Researcher: The target is the flagellar biosynthesis/type III secretory pathway chaperone from Garciella nitratireducens.

Target sequence: MELIDFLKKQKELLEDIKNCLEREKQVLIKGEGKNLLEIVKEKQDYISILNAIEKERNQSYPDLNLREMEKQGKLPFDIKKIGNELRSLSEKISILQQTNILLTKQSLEYINTLLFIFQGNEKSINLSYSPDGKLGSNINQDSSILDTSV

Starting minibinder: MDALKEILKVRIEQNEAYNAMIKILIDSIWEPPDPPYRRARKEAEEAFDELYERLVALREEAERQQ

Predicted starting complex, target first:
Amino acid sequence: MELIDFLKKQKELLEDIKNCLEREKQVLIKGEGKNLLEIVKEKQDYISILNAIEKERNQSYPDLNLREMEKQGKLPFDIKKIGNELRSLSEKISILQQTNILLTKQSLEYINTLLFIFQGNEKSINLSYSPDGKLGSNINQDSSILDTSV
Amino acid sequence: MDALKEILKVRIEQNEAYNAMIKILIDSIWEPPDPPYRRARKEAEEAFDELYERLVALREEAERQQ
Repeated sequence: MELIDFLKKQKELLEDIKNCLEREKQVLIKGEGKNLLEIVKEKQDYISILNAIEKERNQSYPDLNLREMEKQGKLPFDIKKIGNELRSLSEKISILQQTNILLTKQSLEYINTLLFIFQGNEKSINLSYSPDGKLGSNINQDSSILDTSV
Repeated sequence: MDALKEILKVRIEQNEAYNAMIKILIDSIWEPPDPPYRRARKEAEEAFDELYERLVALREEAERQQ
């Protein structure tokens, strides 16, 4: 298997992971938690395949270093292009993951606020507004309401 | 309610580990990781696997409490 073929397979998997994260985002926005475990299982399957491809690639190309190849003028254009596409996809995936983490944190803050209210601990309400958390449970309640189905 | 809070906390940690694993794996194509980088990747992989198993167990516990 050629180096380009390994990198193309990894790109396809990153695209699949990105699509999975977009579906996760929609589940989090709608508060429909019953599909989240299926999404988590799908993410685990994709990363397992991605790791297996990397292991096989490292066996065929044990000292792969695209940065060094580029410095030496030995980096084929098609390899450079897909290498840059992989980094771009990784950055998009990171942004999606950060968004999904934020949505999950907002749901957690909403639940914490409900617990304080039911416990009659009024002085604890101020803790739901962290300096970095401008979107508290009081501002975005529709997206923060979660059932127990995860 | 406690099971739901724990599920959400575990999911936050799992998503952080997942993001770290992907970033380290892709960056390693351009620059092979030095020892601290390889250690960080191994730690993220272990955390993801542990958190997945914990998430499954917490989901099953929450279903029993319904």

Modeller: All structures and binding effects here are computed, not measured.

Researcher: Binder Gln66 has no steady target contact. Before I order p.Gln66Ala, is it predicted to hurt binding?

Modeller: No, it's essentially neutral. Alanine makes no lasting contact either. The starting design remains the reference, which each new design builds on.

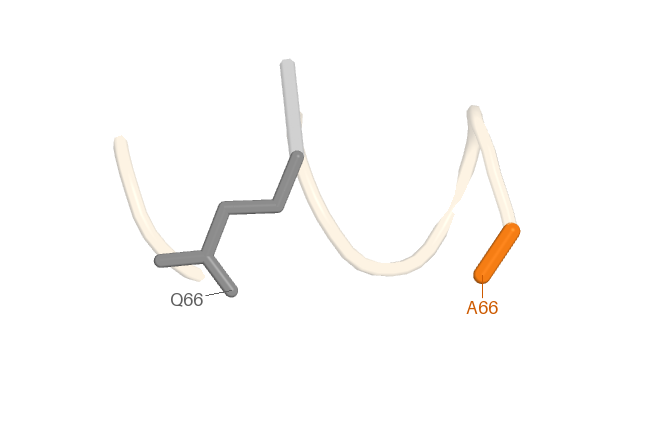
The p.Gln66Ala site, old side chain gray and new orange, with no target residue (blue elsewhere) close enough to draw. In every panel, a dashed line is a polar contact in that particular model; only those that persist from model to model count as bonds in the text.

Researcher: Binder Lys5 touches target Leu108, Ile111 and Leu115 and hydrogen-bonds to Asn112. Would p.Lys5Tyr change predicted binding?

Modeller: Essentially no. Tyrosine rests against target Leu108 and Asn112, its ring perhaps standing in for lysine's hydrocarbon stem.

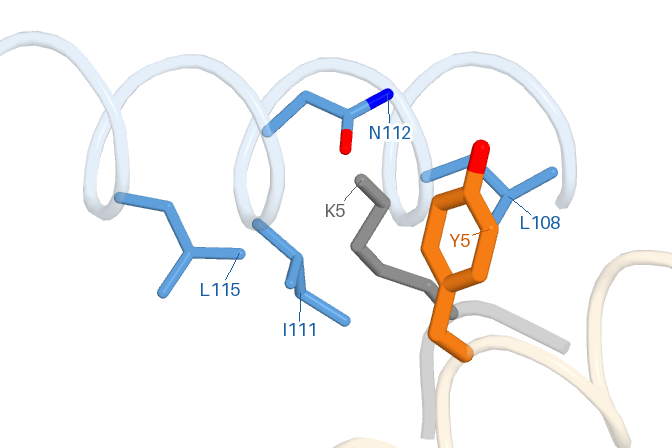
Mutation p.Lys5Tyr beside target Leu108, Ile111, Asn112 and Leu115.

Researcher: Binder Tyr18 contacts target Ile17, Lys43 and Ile47, hydrogen-bonding to Lys43's backbone. Does p.Tyr18Arg enhance predicted affinity?

Modeller: No, it's diminished. Arginine keeps only the packing against target Lys43 and Ile47, and its positive charge probably repels that lysine.

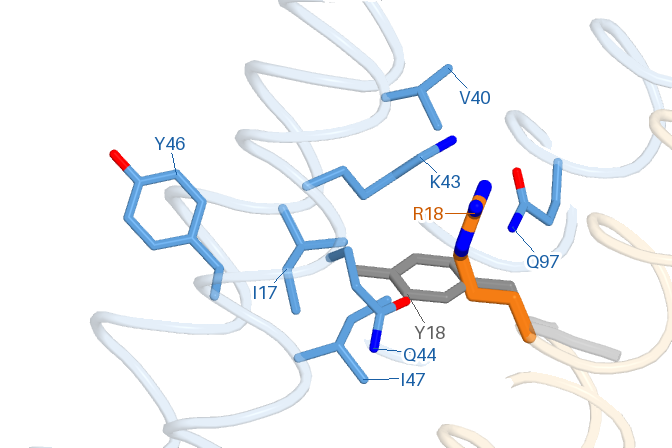
Mutation p.Tyr18Arg with target Ile17, Lys43 and Ile47.

Researcher: Binder Ile7 touches target Val150; binder Arg11 meets target Glu24 and Leu36; binder Arg41 bonds to target Asn51 and Glu54. Is p.Ile7Leu + p.Arg11Glu + p.Arg41Lys expected to hurt binding?

Modeller: No, it's about neutral. The leucine reaches target Leu37, and the lysine keeps the Glu54 salt bridge. The glutamate sits near target Glu24 but pairs with Lys43, so repulsion and attraction may cancel.

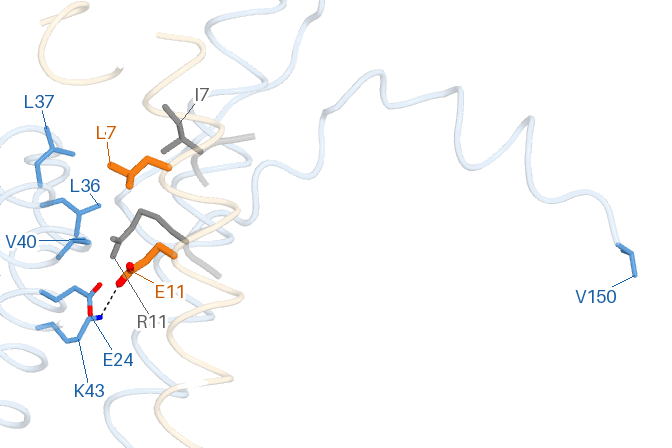
Mutations p.Ile7Leu + p.Arg11Glu near target Glu24, Leu37, Lys43 and Val150.

Researcher: Would p.Gln66Ser, at the binder's contact-free end, alter modelled binding?

Modeller: Not appreciably. Serine also stays unengaged, suggesting this position matters little.

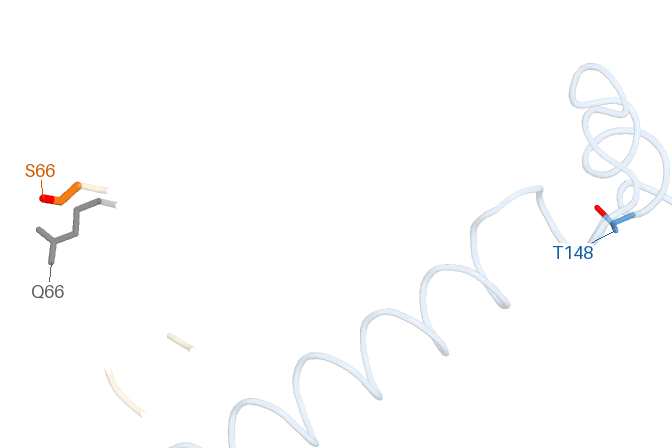
Mutation p.Gln66Ser with target Thr148.

Researcher: Binder Asn15 hydrogen-bonds to target Lys43 and Gln97 and touches Ile101. Binder Glu16 grazes target Ile101 and Lys105, and binder Leu55 meets target Leu37 and Val40. Does p.Asn15Leu + p.Glu16Asn + p.Leu55Val raise computed affinity?

Modeller: No, it falls. Leucine contacts target Asn100 and Ile101 without those hydrogen bonds, asparagine brushes Ile101, and valine scarcely reaches Leu37. Lost bonding or thinner packing could be responsible.

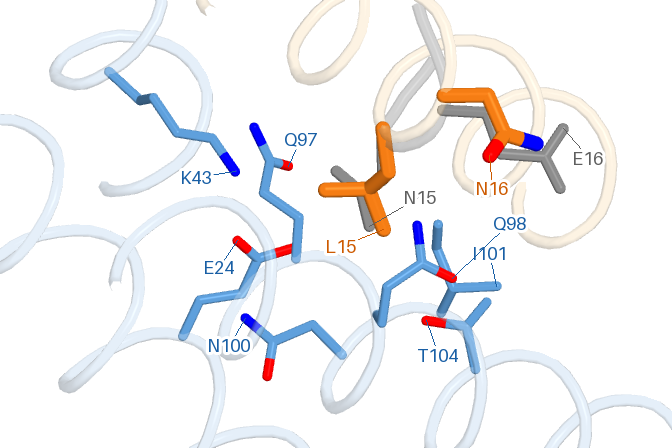
Mutations p.Asn15Leu + p.Glu16Asn near target Lys43, Gln97, Asn100 and Ile101.

Researcher: Binder Arg59 touches target Val150 and hydrogen-bonds to its backbone. Before I order p.Arg59Phe, does predicted binding suffer?

Modeller: No, it actually improves, and this becomes the reference. Phenylalanine settles against target Leu36 and Leu37, a hydrophobic patch that probably suits a ring better than a charge.

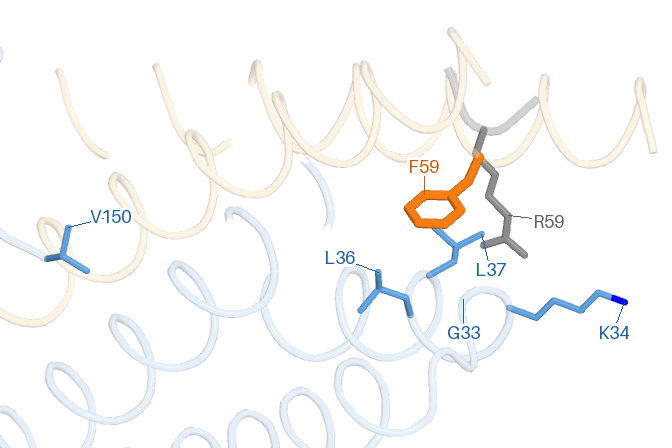
Mutation p.Arg59Phe with target Leu36, Leu37 and Val150.

Researcher: Binder Asp49 hydrogen-bonds to target Gln44. Would p.Asp49Ala be expected to bind differently from the reference?

Modeller: No, much the same. Alanine loses the contact, so that bond looks dispensable.

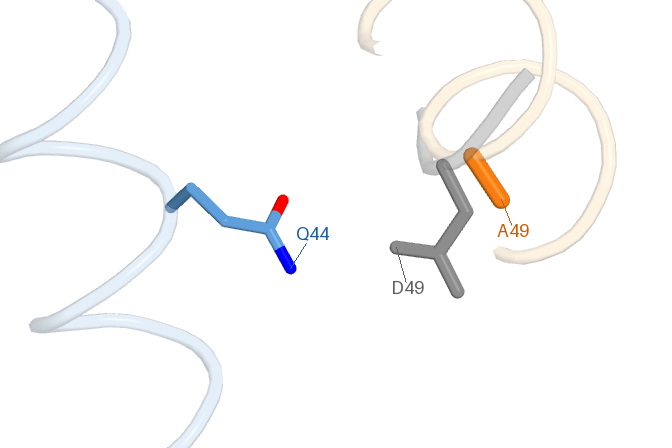
Mutation p.Asp49Ala beside target Gln44.

Researcher: Binder Gln14 grazes target Val40, binder Asn15 bonds to target Glu24, Lys43 and Gln97, and binder Tyr18 contacts target Ile17, Lys43 and Ile47. Does p.Gln14Ala + p.Asn15Tyr + p.Tyr18Arg enhance predicted affinity?

Modeller: No, it's diminished. Alanine has no steady partner, while the new tyrosine hydrogen-bonds to target Glu24 and touches Asn100 and Ile101. Arginine again sits by target Lys43 and is the likeliest culprit, having hurt alone.

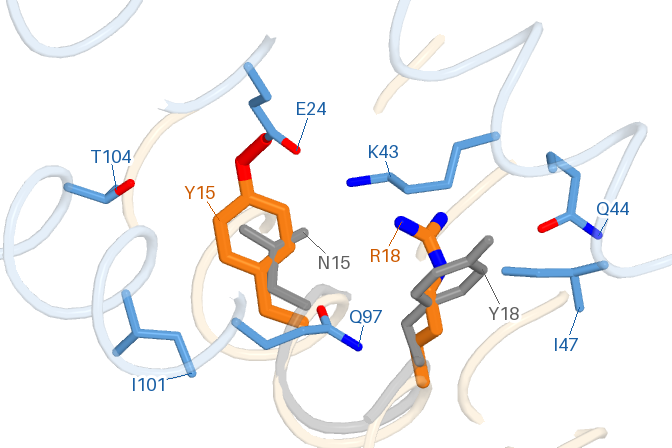
Mutations p.Asn15Tyr + p.Tyr18Arg near target Glu24, Lys43, Ile47 and Ile101.

Researcher: Binder Trp30 nestles among target Leu66, Arg67, Leu75, Gly83, Asn84 and Arg87, hydrogen-bonding to Gly83's backbone. Is p.Trp30Leu predicted to hurt?

Modeller: Yes, modelled binding suffers. Leucine has backbone bonds to target Leu66 and Arg67 but packs only against Arg67 and Arg87. It probably underfills the pocket, and it lacks the indole's hydrogen-bond donor.

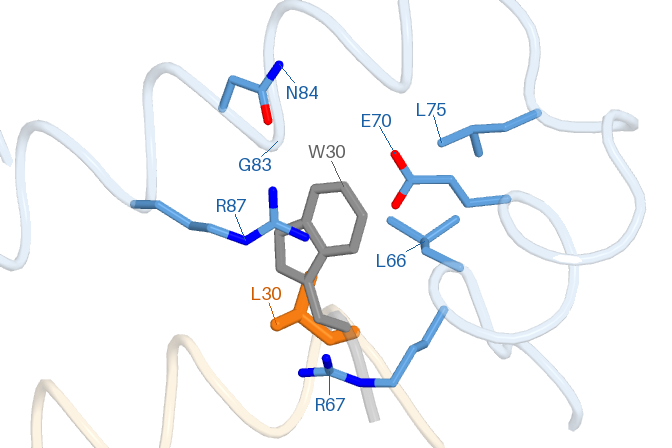
Mutation p.Trp30Leu among target Leu66, Arg67, Leu75, Gly83 and Arg87.

Researcher: Binder Ile12 touches target Thr104 and Lys105, binder Phe48 meets target Gln44 and Ile47, and binder Leu55 meets target Val40. Would p.Ile12Ser + p.Phe48Leu + p.Leu55Gly change computed binding?

Modeller: Yes, it weakens. Serine only skims target Ile101, leucine hardly reaches Gln44 and Ile47, and glycine has no steady contact. Lost hydrophobic bulk is the likely cause, though no single mutation can be blamed.

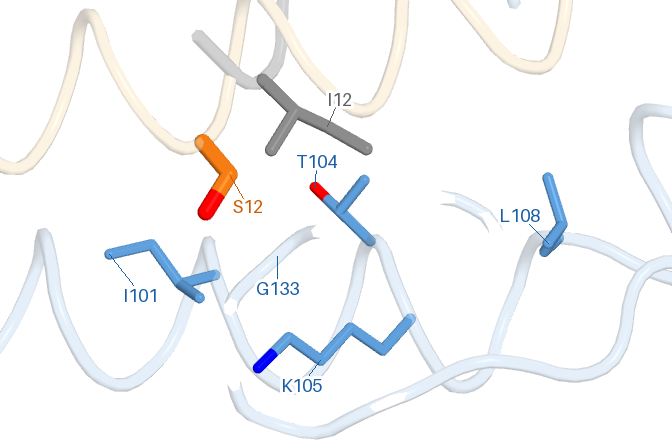
Mutation p.Ile12Ser with target Ile101, Thr104 and Lys105.

Researcher: Binder Asn15 bonds to target Glu24, Lys43 and Gln97. Does p.Asn15Tyr alone enhance predicted affinity?

Modeller: Yes, it's enhanced, and this becomes the reference. Tyrosine keeps a hydrogen bond to target Glu24 while lying against Leu21, Gln97, Asn100 and Ile101. It seems to combine filling space with polar bonding, which leucine cannot. Its companions in the earlier triple apparently mask the benefit.

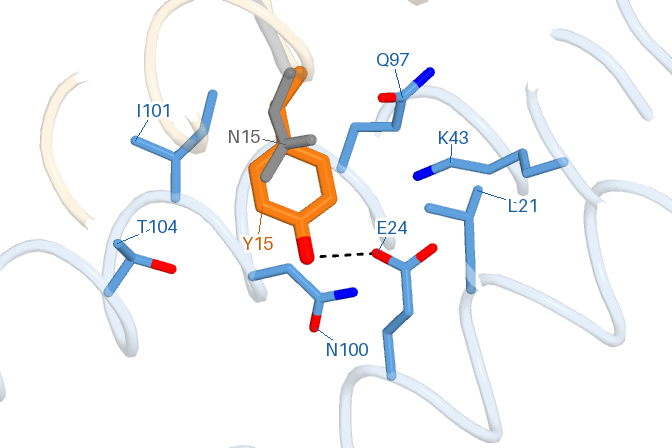
Mutation p.Asn15Tyr among target Leu21, Glu24, Asn100 and Ile101.

Researcher: Binder Glu45 lightly brushes target Asn51 and Lys55. Before I order p.Glu45Lys, is it expected to hurt?

Modeller: Yes, predicted binding suffers. Lysine rests against target Asn51, but reversing the charge near Lys55 is probably unfavorable.

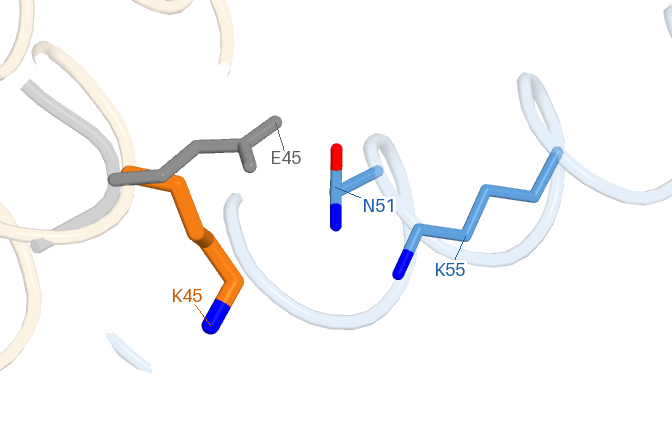
Mutation p.Glu45Lys beside target Asn51 and Lys55.

Researcher: Binder Tyr18 now touches target Lys43 and Ile47 and hydrogen-bonds to Gln44. Binder Leu25 meets target Leu50 and Glu54, and binder Pro32 meets target Asn65. Would p.Tyr18Leu + p.Leu25Met + p.Pro32Gly alter modelled binding?

Modeller: Yes, it's weaker. The new leucine touches target Ile47 and Gln97 without the Gln44 bond, methionine adds Leu14, and glycine only grazes Leu64 and Asn65. Losing the tyrosine or loosening the loop may explain it.

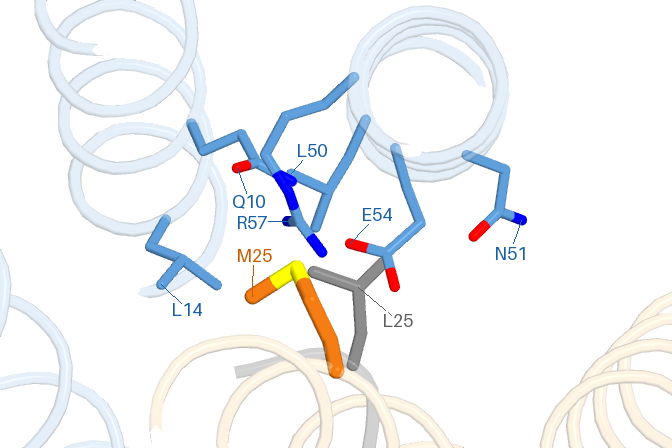
Mutation p.Leu25Met with target Leu14, Leu50 and Glu54.

Researcher: Binder Asn19 hydrogen-bonds to target Ser94, binder Arg41 bonds to target Asn51 and Glu54, and binder Gln65 has no steady partner. Does p.Asn19Asp + p.Arg41Tyr + p.Gln65Glu raise computed affinity?

Modeller: Yes, and all three enter the reference. Aspartate hydrogen-bonds to target Ser94 and Gln98, tyrosine keeps the Asn51 bond without the Glu54 salt bridge, and glutamate stays free. Binder Lys23 also bonds to target Ser94. That richer polar network may help, but the contributions aren't separated.

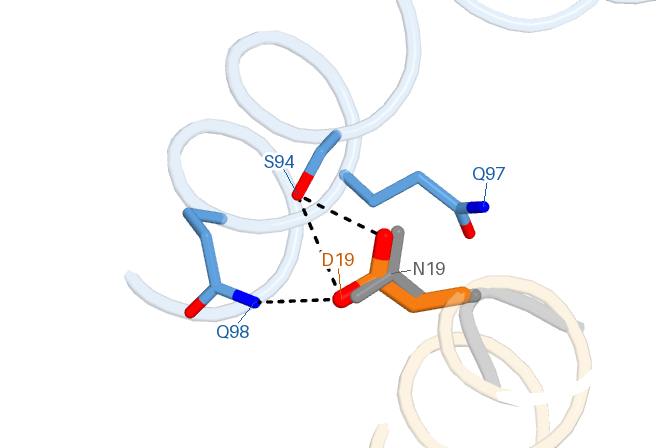
Mutation p.Asn19Asp near target Ser94, Gln97 and Gln98.

Researcher: Binder Glu45 now hydrogen-bonds to target Asn51 and forms a salt bridge with Lys55. Does p.Glu45Lys hurt predicted binding here?

Modeller: Yes, it suffers. Lysine loses both bonds and scarcely reaches target Asn51, reinforcing the inference that negative charge belongs here.

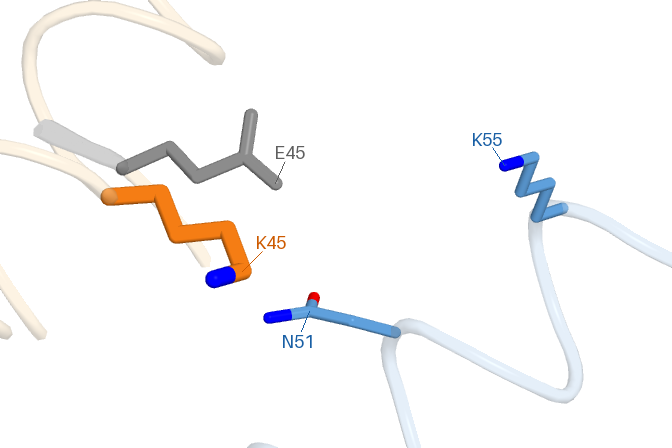
Mutation p.Glu45Lys with target Asn51 and Lys55.

Researcher: Binder Met1 lies against target Ile111 and Leu115. Would p.Met1Leu be expected to bind differently?

Modeller: Yes, far more weakly in the prediction. Leucine keeps both contacts and adds target Leu114 and Phe118. Binder Lys5, Met21 and Glu45 lose contacts with target Ile111, Ile47 and Asn51 respectively, but that doesn't readily explain so large a drop.

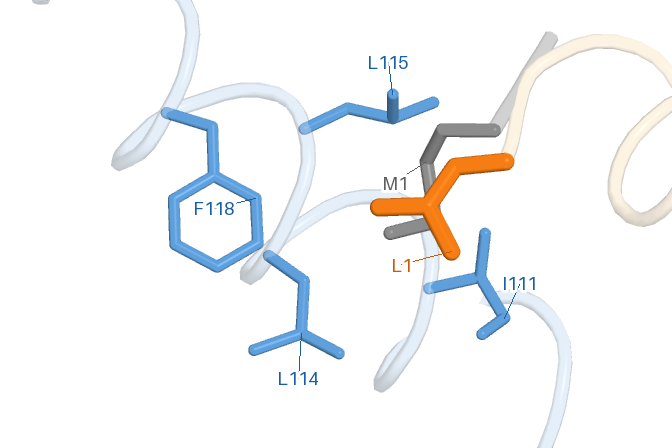
Mutation p.Met1Leu among target Ile111, Leu114, Leu115 and Phe118.

Researcher: Binder Met1 touches target Ile111 and Leu115, binder Lys9 meets target Leu108, and binder Leu25 meets target Leu50 and Glu54. Does p.Met1Leu + p.Lys9Glu + p.Leu25Met enhance predicted affinity?

Modeller: No, it's greatly diminished. Glutamate and the new methionine keep their predecessors' partners, and leucine again adds target Leu114 and Phe118. Given its effect alone, p.Met1Leu could account for the loss.

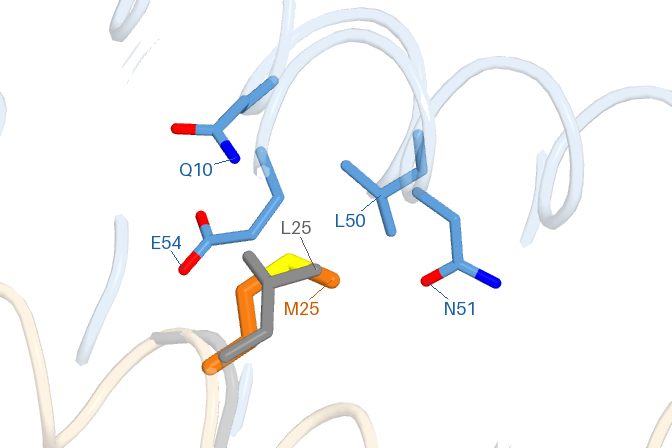
Mutation p.Leu25Met near target Gln10, Leu50, Asn51 and Glu54.

Researcher: Binder Tyr15 contacts target Leu21, Asn100 and Ile101 and hydrogen-bonds to Glu24. Before I order p.Tyr15Asn, is it predicted to hurt?

Modeller: Yes, modelled binding suffers. Asparagine regains bonds to target Lys43 and Gln97 but gives up Leu21, Glu24 and Asn100, supporting the idea that tyrosine's reach matters.

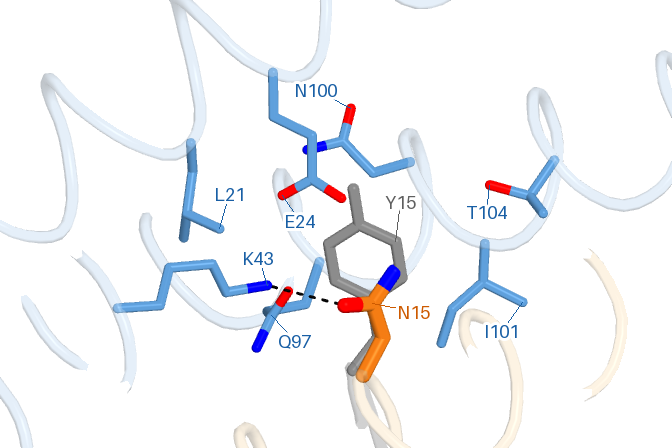
Mutation p.Tyr15Asn with target Leu21, Glu24, Lys43 and Gln97.

Researcher: Which design comes out best overall?

Modeller: The one carrying p.Asn15Tyr + p.Asn19Asp + p.Arg41Tyr + p.Arg59Phe + p.Gln65Glu, predicted to bind far better than the start.

Its sequence: MDALKEILKVRIEQYEAYDAMIKILIDSIWEPPDPPYRRAYKEAEEAFDELYERLVALFEEAEREQ

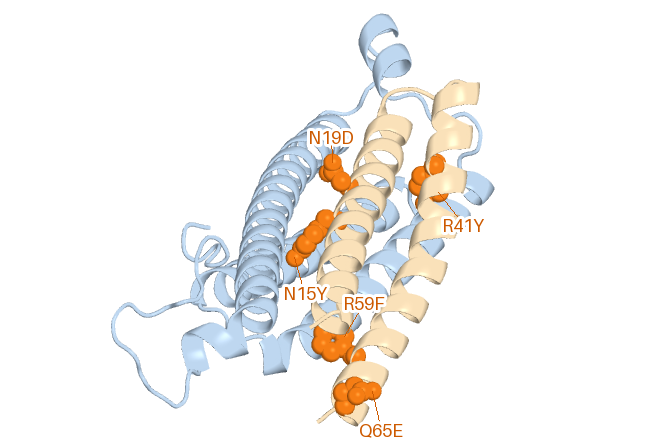
The final complex, target pale blue and binder pale orange, with side chains that differ from the start as orange spheres.

Researcher: What does this target want from a binder?

Modeller: The predictions favor aromatic anchors. On the binder's first helix, these are Tyr15 reaching target Leu21 and Glu24, Tyr18 against target Lys43 and Ile47, and Trp30 in the pocket by target Leu75 and Gly83. On its second helix, they favor Phe59 against target Leu37 and an acidic Glu45 facing target Lys55. Bulky hydrophobic side chains at binder positions 12, 48 and 55 are supported only as a group, as are Asp19, Tyr41 and Glu65.

Binder positions 5, 49 and 66 tolerate the substitutions tried. The predictions argue against positive charge at binder positions 18 and 45, shrinking the anchors, and replacing Met1 with leucine, even though leucine touches more of the target.